Client: The target is a bacterial VOC domain-containing protein: MLDHVSLTVADLARAEHFYDAIFAALDVPKVGSDHADAWIGYGERSDADHPERSYFSVRLGPAPDDAPRRHYCFKASTRAAVDAFWQAGVTHGGFDLGAPGLRHYHASYYAAFLFDPDGNRIEAVCHRADAG

The starting design is an 85-residue minibinder: MTFQELIEKVKSFKSKKDLYEALSSLLKKGKAYRAIMLLSIAKQLANTNPNLSFLKSVDFEDFEKKLENAKGKDEFFKIIEEYLQ

Folding the sequences together gives this model.
Amino acid sequence: MLDHVSLTVADLARAEHFYDAIFAALDVPKVGSDHADAWIGYGERSDADHPERSYFSVRLGPAPDDAPRRHYCFKASTRAAVDAFWQAGVTHGGFDLGAPGLRHYHASYYAAFLFDPDGNRIEAVCHRADAG
Amino acid sequence: MTFQELIEKVKSFKSKKDLYEALSSLLKKGKAYRAIMLLSIAKQLANTNPNLSFLKSVDFEDFEKKLENAKGKDEFFKIIEEYLQ
């Protein structure tokens, strides 16, 4: 459905420190960075041979305000990856907004919530009751 | 006020009263999302900044839950005003 999404941060280097850590915890590869275009990217860049890929980009731009909350949720393959996402976030300049645990959306909804260093709301979720 | 400016504001707190005054001010201005941000920052810094360890006594989970809806916000605001008397 989504080919890619972007969010904006006020300090790209600070955001890179945070996002490198949380995406490593989710086993999401770094697509790259481009200082001239002031962006960094994570996931898998789509092309003609791989039109099903998707990626997430972080760009220099205005910080979020008091208006409706922006929310980005990343898939985690395991509950342990959700735990690691949260721990990486809070140790790399992010802020706890909901510790790892089950949520009421369905029986196996296991998620964690963070603010990034600029106040963007992010989530990681595992939908399966993992063996691990 | 940016998220980073909120962080600096929390770093300047000298007591639990400073947190409650800042939360009250934001709620009076209708800035409930900024109040949620302030709580998240204070919770994190209470555990990572030795100068802010006095914030460890705050029940951040209860406050965050109350701020999720309009009824809880009203209840939370009344609680804060009583502490500030």
């Amino acid at each position: 459905m989504l080919d890619h999404v972007s969010l904006t941060v006020a300090d790209l280097a600070r955001a890179e420190h945070f996002y490198d850590a949380i995406f490593a915890a989710l086993d999401v590869p770094k697509v790259g960075s481009d200082h001239a275009d002031a962006w960094i990217g994570y996931g898998e860049r789509s092309d003609a041979d791989h039109p099903e890929r998707s990626y997430f980009s972080v760009r220099l731009g205005p910080a979020p305000d008091d208006a409706p909350r922006r929310h980005y949720c990343f898939k985690a393959s395991t509950r342990a990856a959700v735990d690691a996402f949260w721990q990486a976030g809070v140790t790399h300049g992010g802020f706890d907004l909901g510790a790892p645990g089950l949520r009421h959306y369905h029986a196996s909804y296991y998620a964690a919530f963070l603010f990034d260093p600029d106040g963007n709301r992010i989530e990681a979720v595992c939908h399966r009751a993992d063996a691990g | 006020m940016t998220f980073q400016e909120l962080i600096e504001k929390v770093k300047s707190f000298k007591s639990k009263k400073d947190l409650y005054e800042a939360l009250s001010s934001l709620l009076k201005k209708g800035k409930a999302y900024r109040a949620i941000m302030l709580l998240s920052i204070a919770k994190q810094l209470a555990n990572t900044n030795p100068n802010l360890s006095f914030l460890k006594s705050v029940d951040f989970e209860d406050f965050e839950k109350k701020l999720e809806n309009a009824k809880g916000k009203d209840e939370f605001f009344k609680i804060i005003e009583e502490y500030l008397q």

How does it sit on the target?

Consultant: Its first and third helices do most of the work. Binder F3, I7, I41 and Q44 lie against target F95, while binder F3, Y33, I36, M37 and S40 surround target F115. Salt bridges join binder K43 to target D96, and binder K31 and R34 to target D66. All structures and binding effects here are computed, not measured.

Client: In the third helix, M37 touches target F115 and G119, and Q44 touches target F95 and hydrogen-bonds to the V90 backbone. Is it true that M37F/Q44M would leave predicted binding unaffected?

Consultant: No, it would drop sharply. The binder shifts, with F37 against target D66 and F115, and M44 against target F95 and F115. Losing the hydrogen bond may matter, but the two replacements cannot be judged separately.

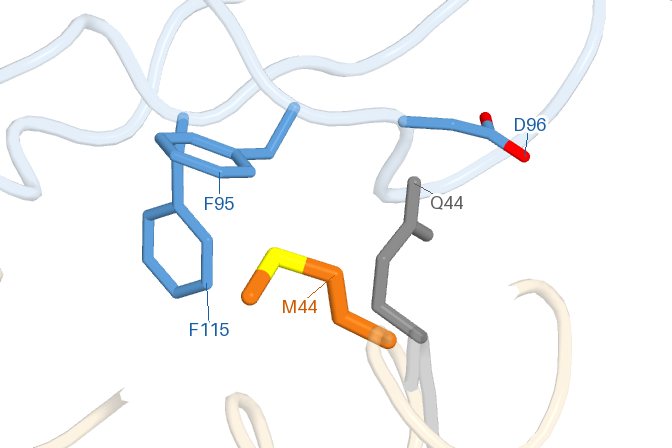
Q44M near target F95, D96 and F115, with the old binder laid onto the new pose, the old side chain gray, the new one orange and target residues blue. Each close-up shows one of several predicted models, with close polar atoms joined by dashes; the text counts only contacts that most of the models share.

Client: N47, in the same helix, has no lasting target contact. Does N47K bind more tightly in the model than the parent sequence, meaning the best design so far?

Consultant: No, it is predicted to bind less tightly. K47 finds no partner either, and although binder Y33 now touches target D66, the contacts do not explain the loss.

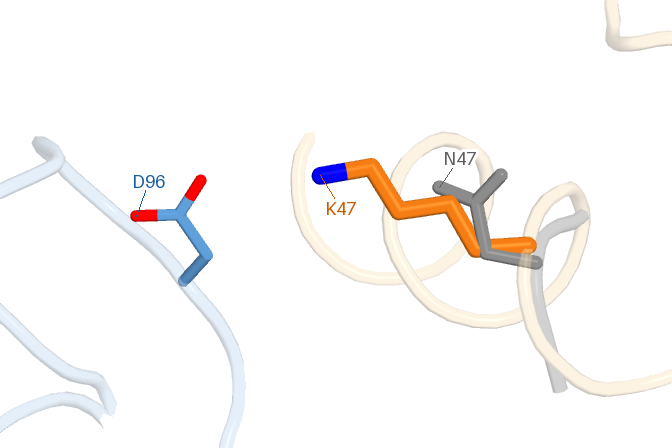
N47K beside target D96.

Client: Y33 and S40 both touch target F115, and S40 also hydrogen-bonds to the target D96 backbone. Does Y33E/S40A tend to improve or spoil predicted binding?

Consultant: It tends to improve it, and this variant becomes the parent sequence. E33 forms a salt bridge with target R121, as does binder E68. A40 stays against target F115, and binder K43 now bonds to the target D96 backbone. Better charge pairing is a plausible reason, though neither replacement is tested alone.

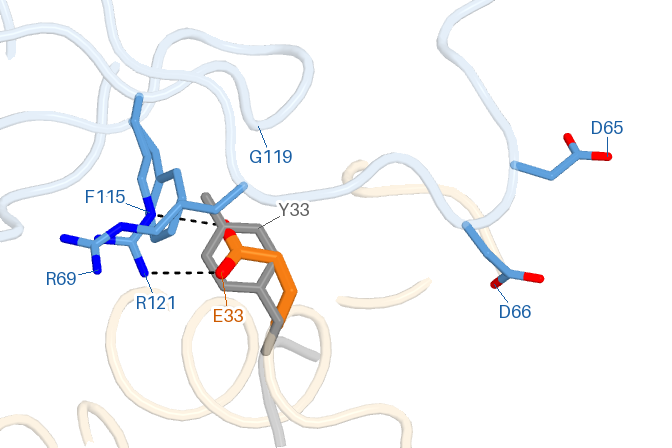
Y33E among target D65, D66, R69, F115, G119 and R121.

Client: E68, in the fifth helix, forms salt bridges with target R69 and R121. Is E68K expected to bind less well than the parent sequence?

Consultant: Yes, less well. K68 has no stable contact, probably because a positive side chain is unwelcome beside the arginines.

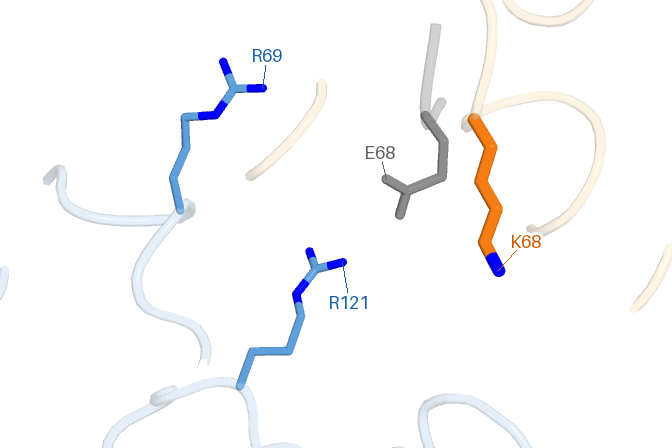
E68K with target R69 and R121.

Client: K43, in the third helix, holds target D96 through a salt bridge, packing and a hydrogen bond to its backbone. Would K43N leave binding unaffected?

Consultant: No, predicted binding would fall steeply. N43 loses touch with the target, the binder shifts, and its E33 bridge to target R121 breaks. Asparagine seems to lack the reach and charge to anchor this spot.

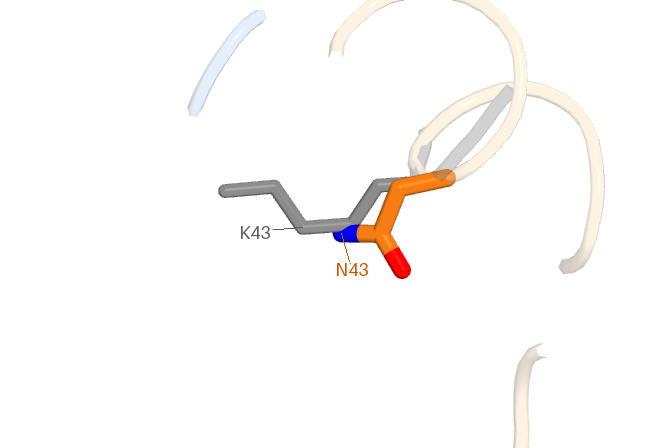
K43N, with the old binder laid onto the new pose and no target residue close enough to draw.

Client: E33 pairs with target R121. Does the E33D variant bind more tightly in the model?

Consultant: No, modelled binding is weaker. D33 rests against target P68 and makes no salt bridge. The charge is unchanged, so the likely problem is a side chain one carbon shorter.

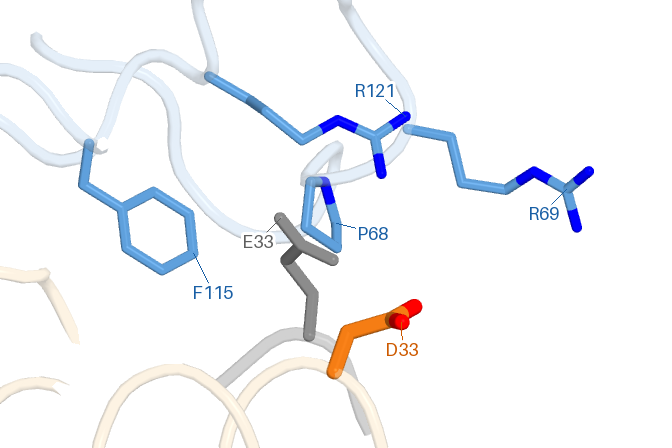
E33D with target P68, R69, F115 and R121.

Client: E64, in the fifth helix, only grazes target D96. Does E64R tend to help or hurt?

Consultant: It seems to do neither in the prediction, so the parent sequence stays. R64 lies against target L97 and bonds to its backbone, and binder E61 pairs with target R103. Those gains may be offset by repulsion from nearby target R121 and by binder K43 losing some contact with target D96.

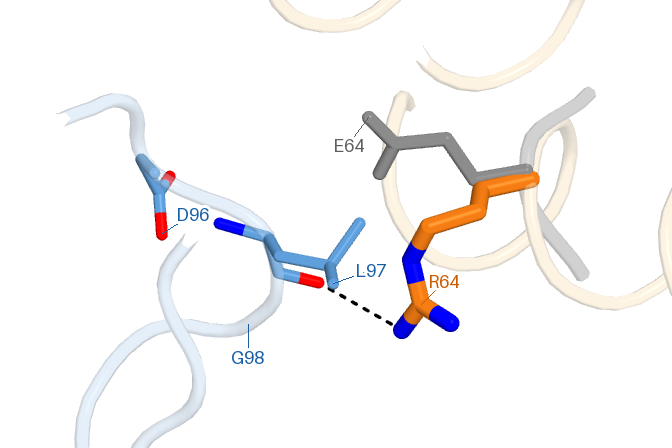
E64R with target D96, L97 and G98.

Client: F3, in the first helix, nestles among target F95, F115, P117, D118 and G119. Is F3I predicted to bind less well?

Consultant: Yes, far less well. I3 keeps only target P117 and D118, and neighbouring binder Q4 loses its bond to the P117 backbone. A short, branched side chain apparently cannot span the space the ring fills.

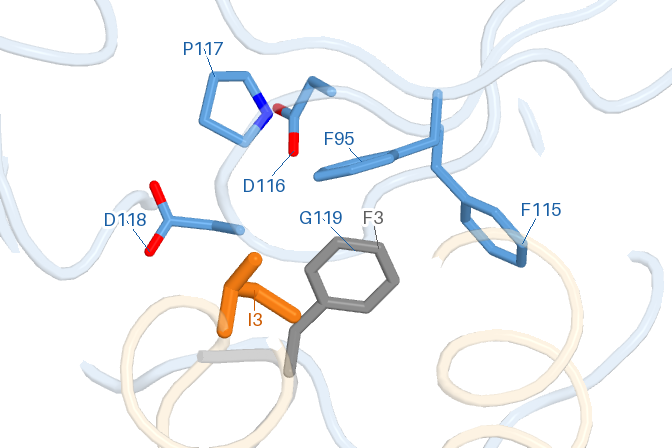
F3I with target F95, F115 and D116 through G119.

Client: Is it true that F3L, replacing that same ring, would leave binding unaffected?

Consultant: No, computed binding would drop greatly. The variant has no reliably placed complex, so there are no contacts to read. Together with F3I, it suggests that being hydrophobic is not enough here.

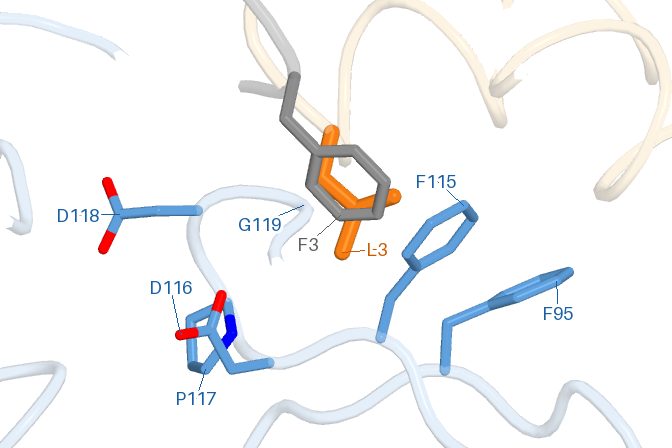
F3L with target F95, F115 and D116 through G119.

Client: Loop residue K31 now only brushes target D66, as E64 does target D96. Is K31Q/E64M expected to bind more tightly than the parent sequence?

Consultant: No, less tightly. Neither new side chain settles on the target, and binder E33 and I36 lose target R121 and F115, respectively. The cost may be indirect, and it cannot be assigned to either replacement.

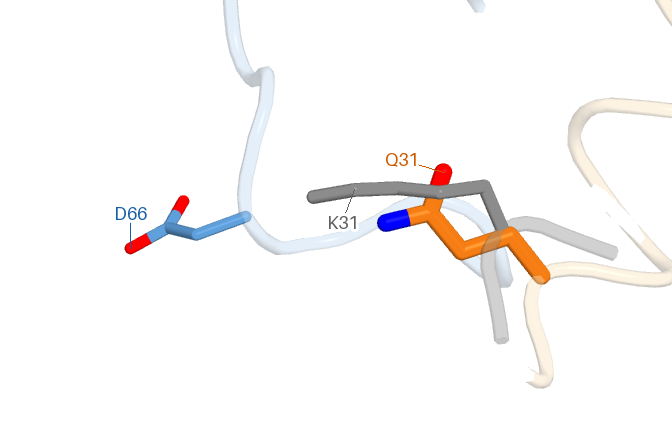
K31Q beside target D66.

Client: With K31 skimming target D66 and E33 bridging to target R121, does K31Y/E33Q improve or spoil binding?

Consultant: It is predicted to spoil it badly. Y31 hardly reaches target D66, while Q33 touches that residue and hydrogen-bonds to target R121. A neutral amide may be a poor substitute for the charge pair, although the tyrosine could contribute too.

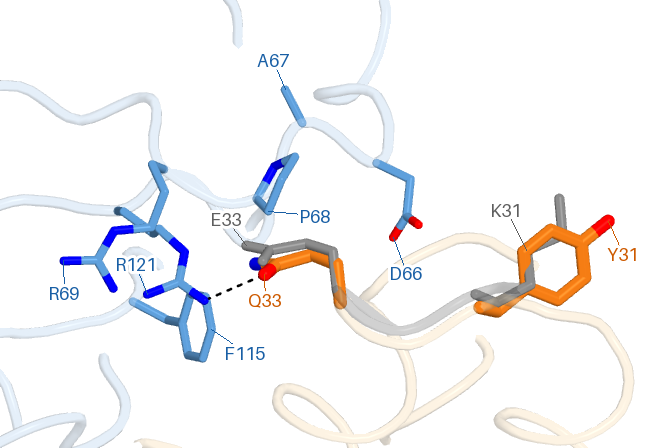
K31Y/E33Q with target D66, A67, P68, R69, F115 and R121.

Client: Q4, in the first helix, leans on target R14 and bonds to the target P117 backbone. Does Q4Y bind less well in the model?

Consultant: Yes, modelled binding is much weaker. Y4 makes no lasting contact, and binder E68 loses its bridge to target R121. The bulky ring presumably cannot reproduce the hydrogen bond of the flexible amide.

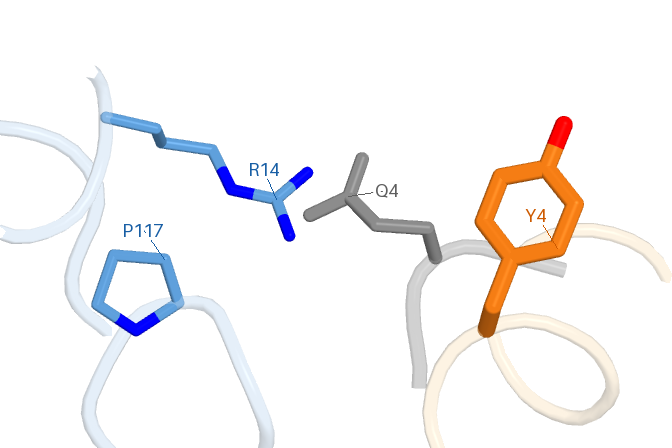
Q4Y with target R14 and P117.

Client: E33K reverses the charge that pairs with target R121. Would binding be unaffected?

Consultant: No, predicted binding would fall heavily. K33 finds no steady partner, and binder E68 also lets go of target R121. This fits a site that prefers an acid long enough to reach the arginine.

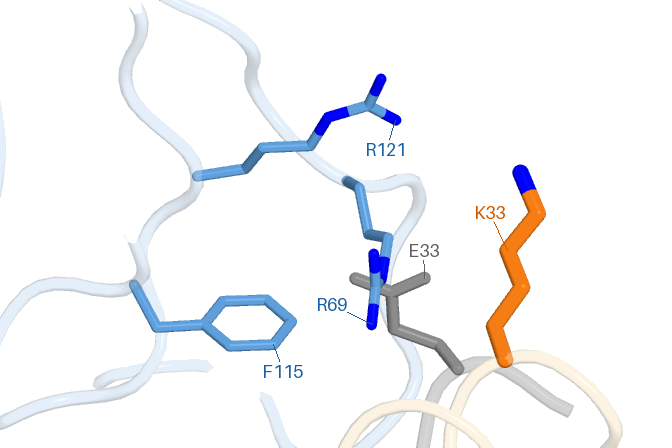
E33K with target R69, F115 and R121.

Client: Q4 engages target R14 and P117, while E64 scarcely meets target D96. Is Q4I/E64K predicted to bind more tightly?

Consultant: No, far less tightly. I4 only grazes target R14 and P117, while K64 touches target L97 and bonds to its backbone. Since the similar E64R is neutral, I suspect the loss of Q4, but this variant does not isolate it.

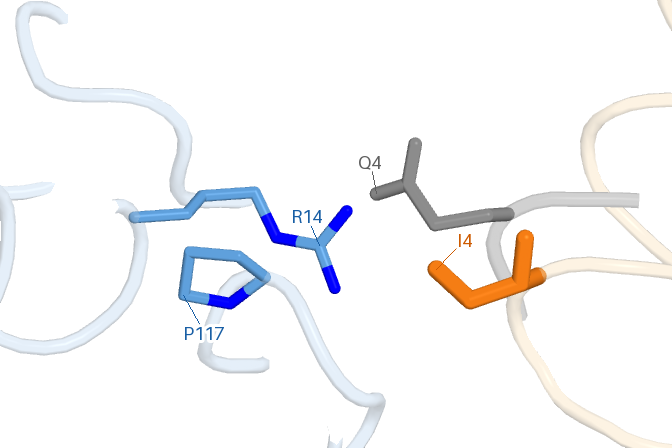
Q4I with target R14 and P117.

Client: K43 grips target D96, and E68 pairs with target R69 and R121. Does K43Y/E68D tend to improve or spoil binding?

Consultant: It spoils predicted binding severely. D68 keeps a salt bridge to target R69 and adds a backbone hydrogen bond, but Y43 has no stable contact and the binder shifts. The resemblance to K43N points to the missing lysine, without clearing E68D.

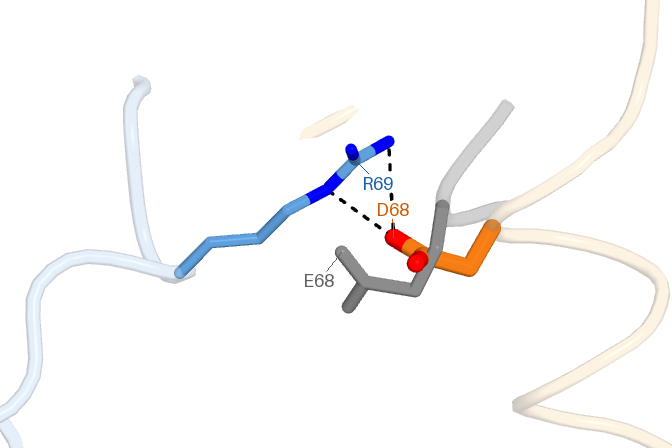
E68D beside target R69, with the old binder laid onto the new pose.

Client: M37 lies against target F115 and G119. Is M37Q expected to bind less well than the parent sequence?

Consultant: No, it is expected to bind better, and it becomes the new parent sequence. Q37 stays on target F115 and hydrogen-bonds to the G119 backbone. Binder M1 and T2 also reach target D65 and A63, though binder F3 loses target F115. Glutamine probably suits the site by adding a polar tip to a side chain of about methionine's size.

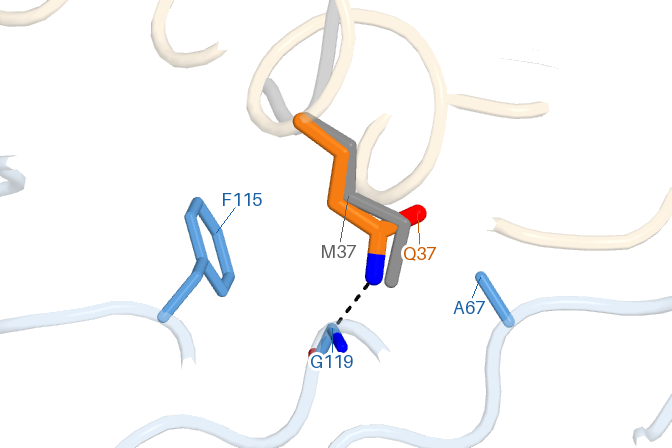
M37Q with target A67, F115 and G119.

Client: Early in the third helix, A32 has no regular contact, while R34 bonds to the backbone of target P64 and D66 and touches A67. Would A32L/R34Q leave binding unaffected?

Consultant: No, computed binding would drop. L32 just brushes target D66, and Q34 retains only a backbone hydrogen bond with it. Binder M1 and T2 lose their contacts too. Arginine may hold this target loop better, though the two replacements are not separated.

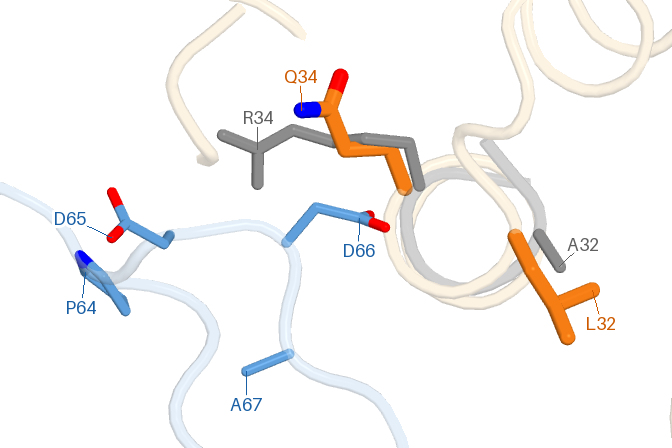
A32L/R34Q with target P64, D65, D66 and A67.

Client: F3 now sits against target F95, P117, D118 and G119, and I36 against target F115. Does F3K/I36M bind more tightly in the model?

Consultant: No, it is predicted to bind much less tightly, with no dependable arrangement on the target. A charge in place of the ring is the likelier cause, given the other replacements of F3, but the effect of I36M alone is unknown.

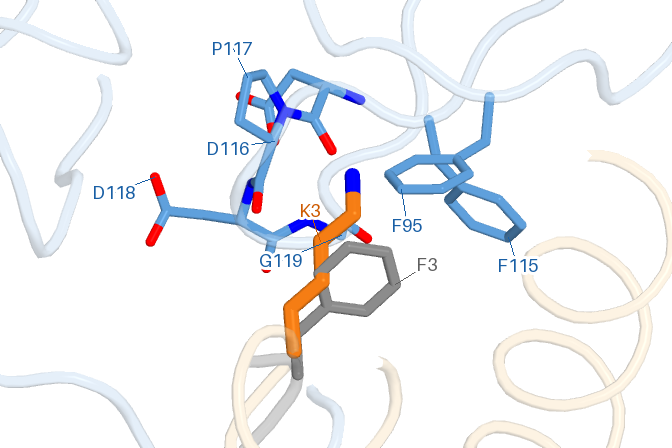
F3K, with the variant laid onto the earlier design's pose, near target F95, F115 and D116 through G119.

Client: Q37 touches target F115 and bonds to the G119 backbone. Does Q37F tend to help or hurt?

Consultant: It hurts predicted binding greatly. F37 contacts target F95, F115 and G119, but the hydrogen bond is gone, and binder M1, T2 and E33 lose contacts with the target loop at A63 to A67. The position appears to prefer a slender, flexible side chain to a ring.

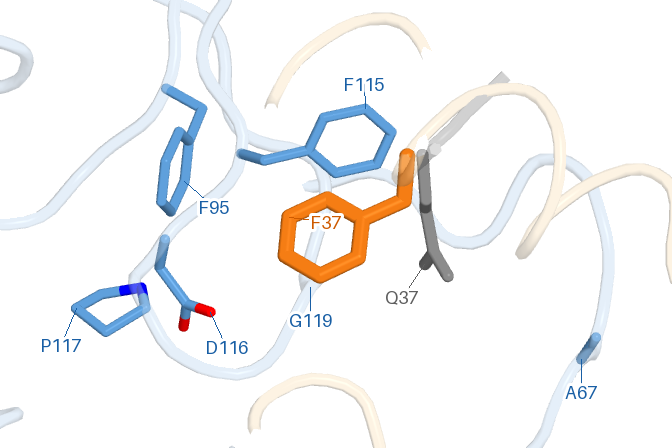
Q37F with target A67, F95, F115, D116, P117 and G119.

Client: Which design comes out best overall?

Consultant: The Y33E/M37Q/S40A variant, which has a confidently modelled interface and is predicted to bind far better than the start: MTFQELIEKVKSFKSKKDLYEALSSLLKKGKAERAIQLLAIAKQLANTNPNLSFLKSVDFEDFEKKLENAKGKDEFFKIIEEYLQ

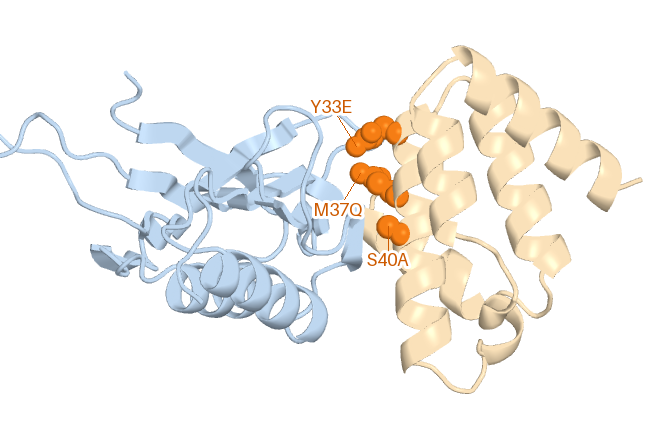
The whole final complex, with the target pale blue, the binder pale orange and the side chains of Y33E/M37Q/S40A as orange spheres.

Client: What does this target want from a binder?

Consultant: The predictions favor a hydrophobic center over target F95 and F115, formed by binder F3, I7, I36, A40 and I41. The evidence is strongest for the phenylalanine at position 3. Around that center, they favor side chains that hydrogen-bond to the target's backbone: binder Q4 to target P117 and binder Q37 to target G119. Binder R34 and Q44 make similar bonds, although they are changed only in paired replacements.

The predictions also favor long side chains of matching charge, with binder K43 against target D96, and glutamates at binder positions 33 and 68 near target R69 and R121. Binder position 64 tolerates arginine without benefit. On the binder, they argue against aliphatic replacements at position 3, aromatic rings at 4 or 37, a shorter acid at 33, lysine at 33, 47 or 68, and giving up the lysine at 43.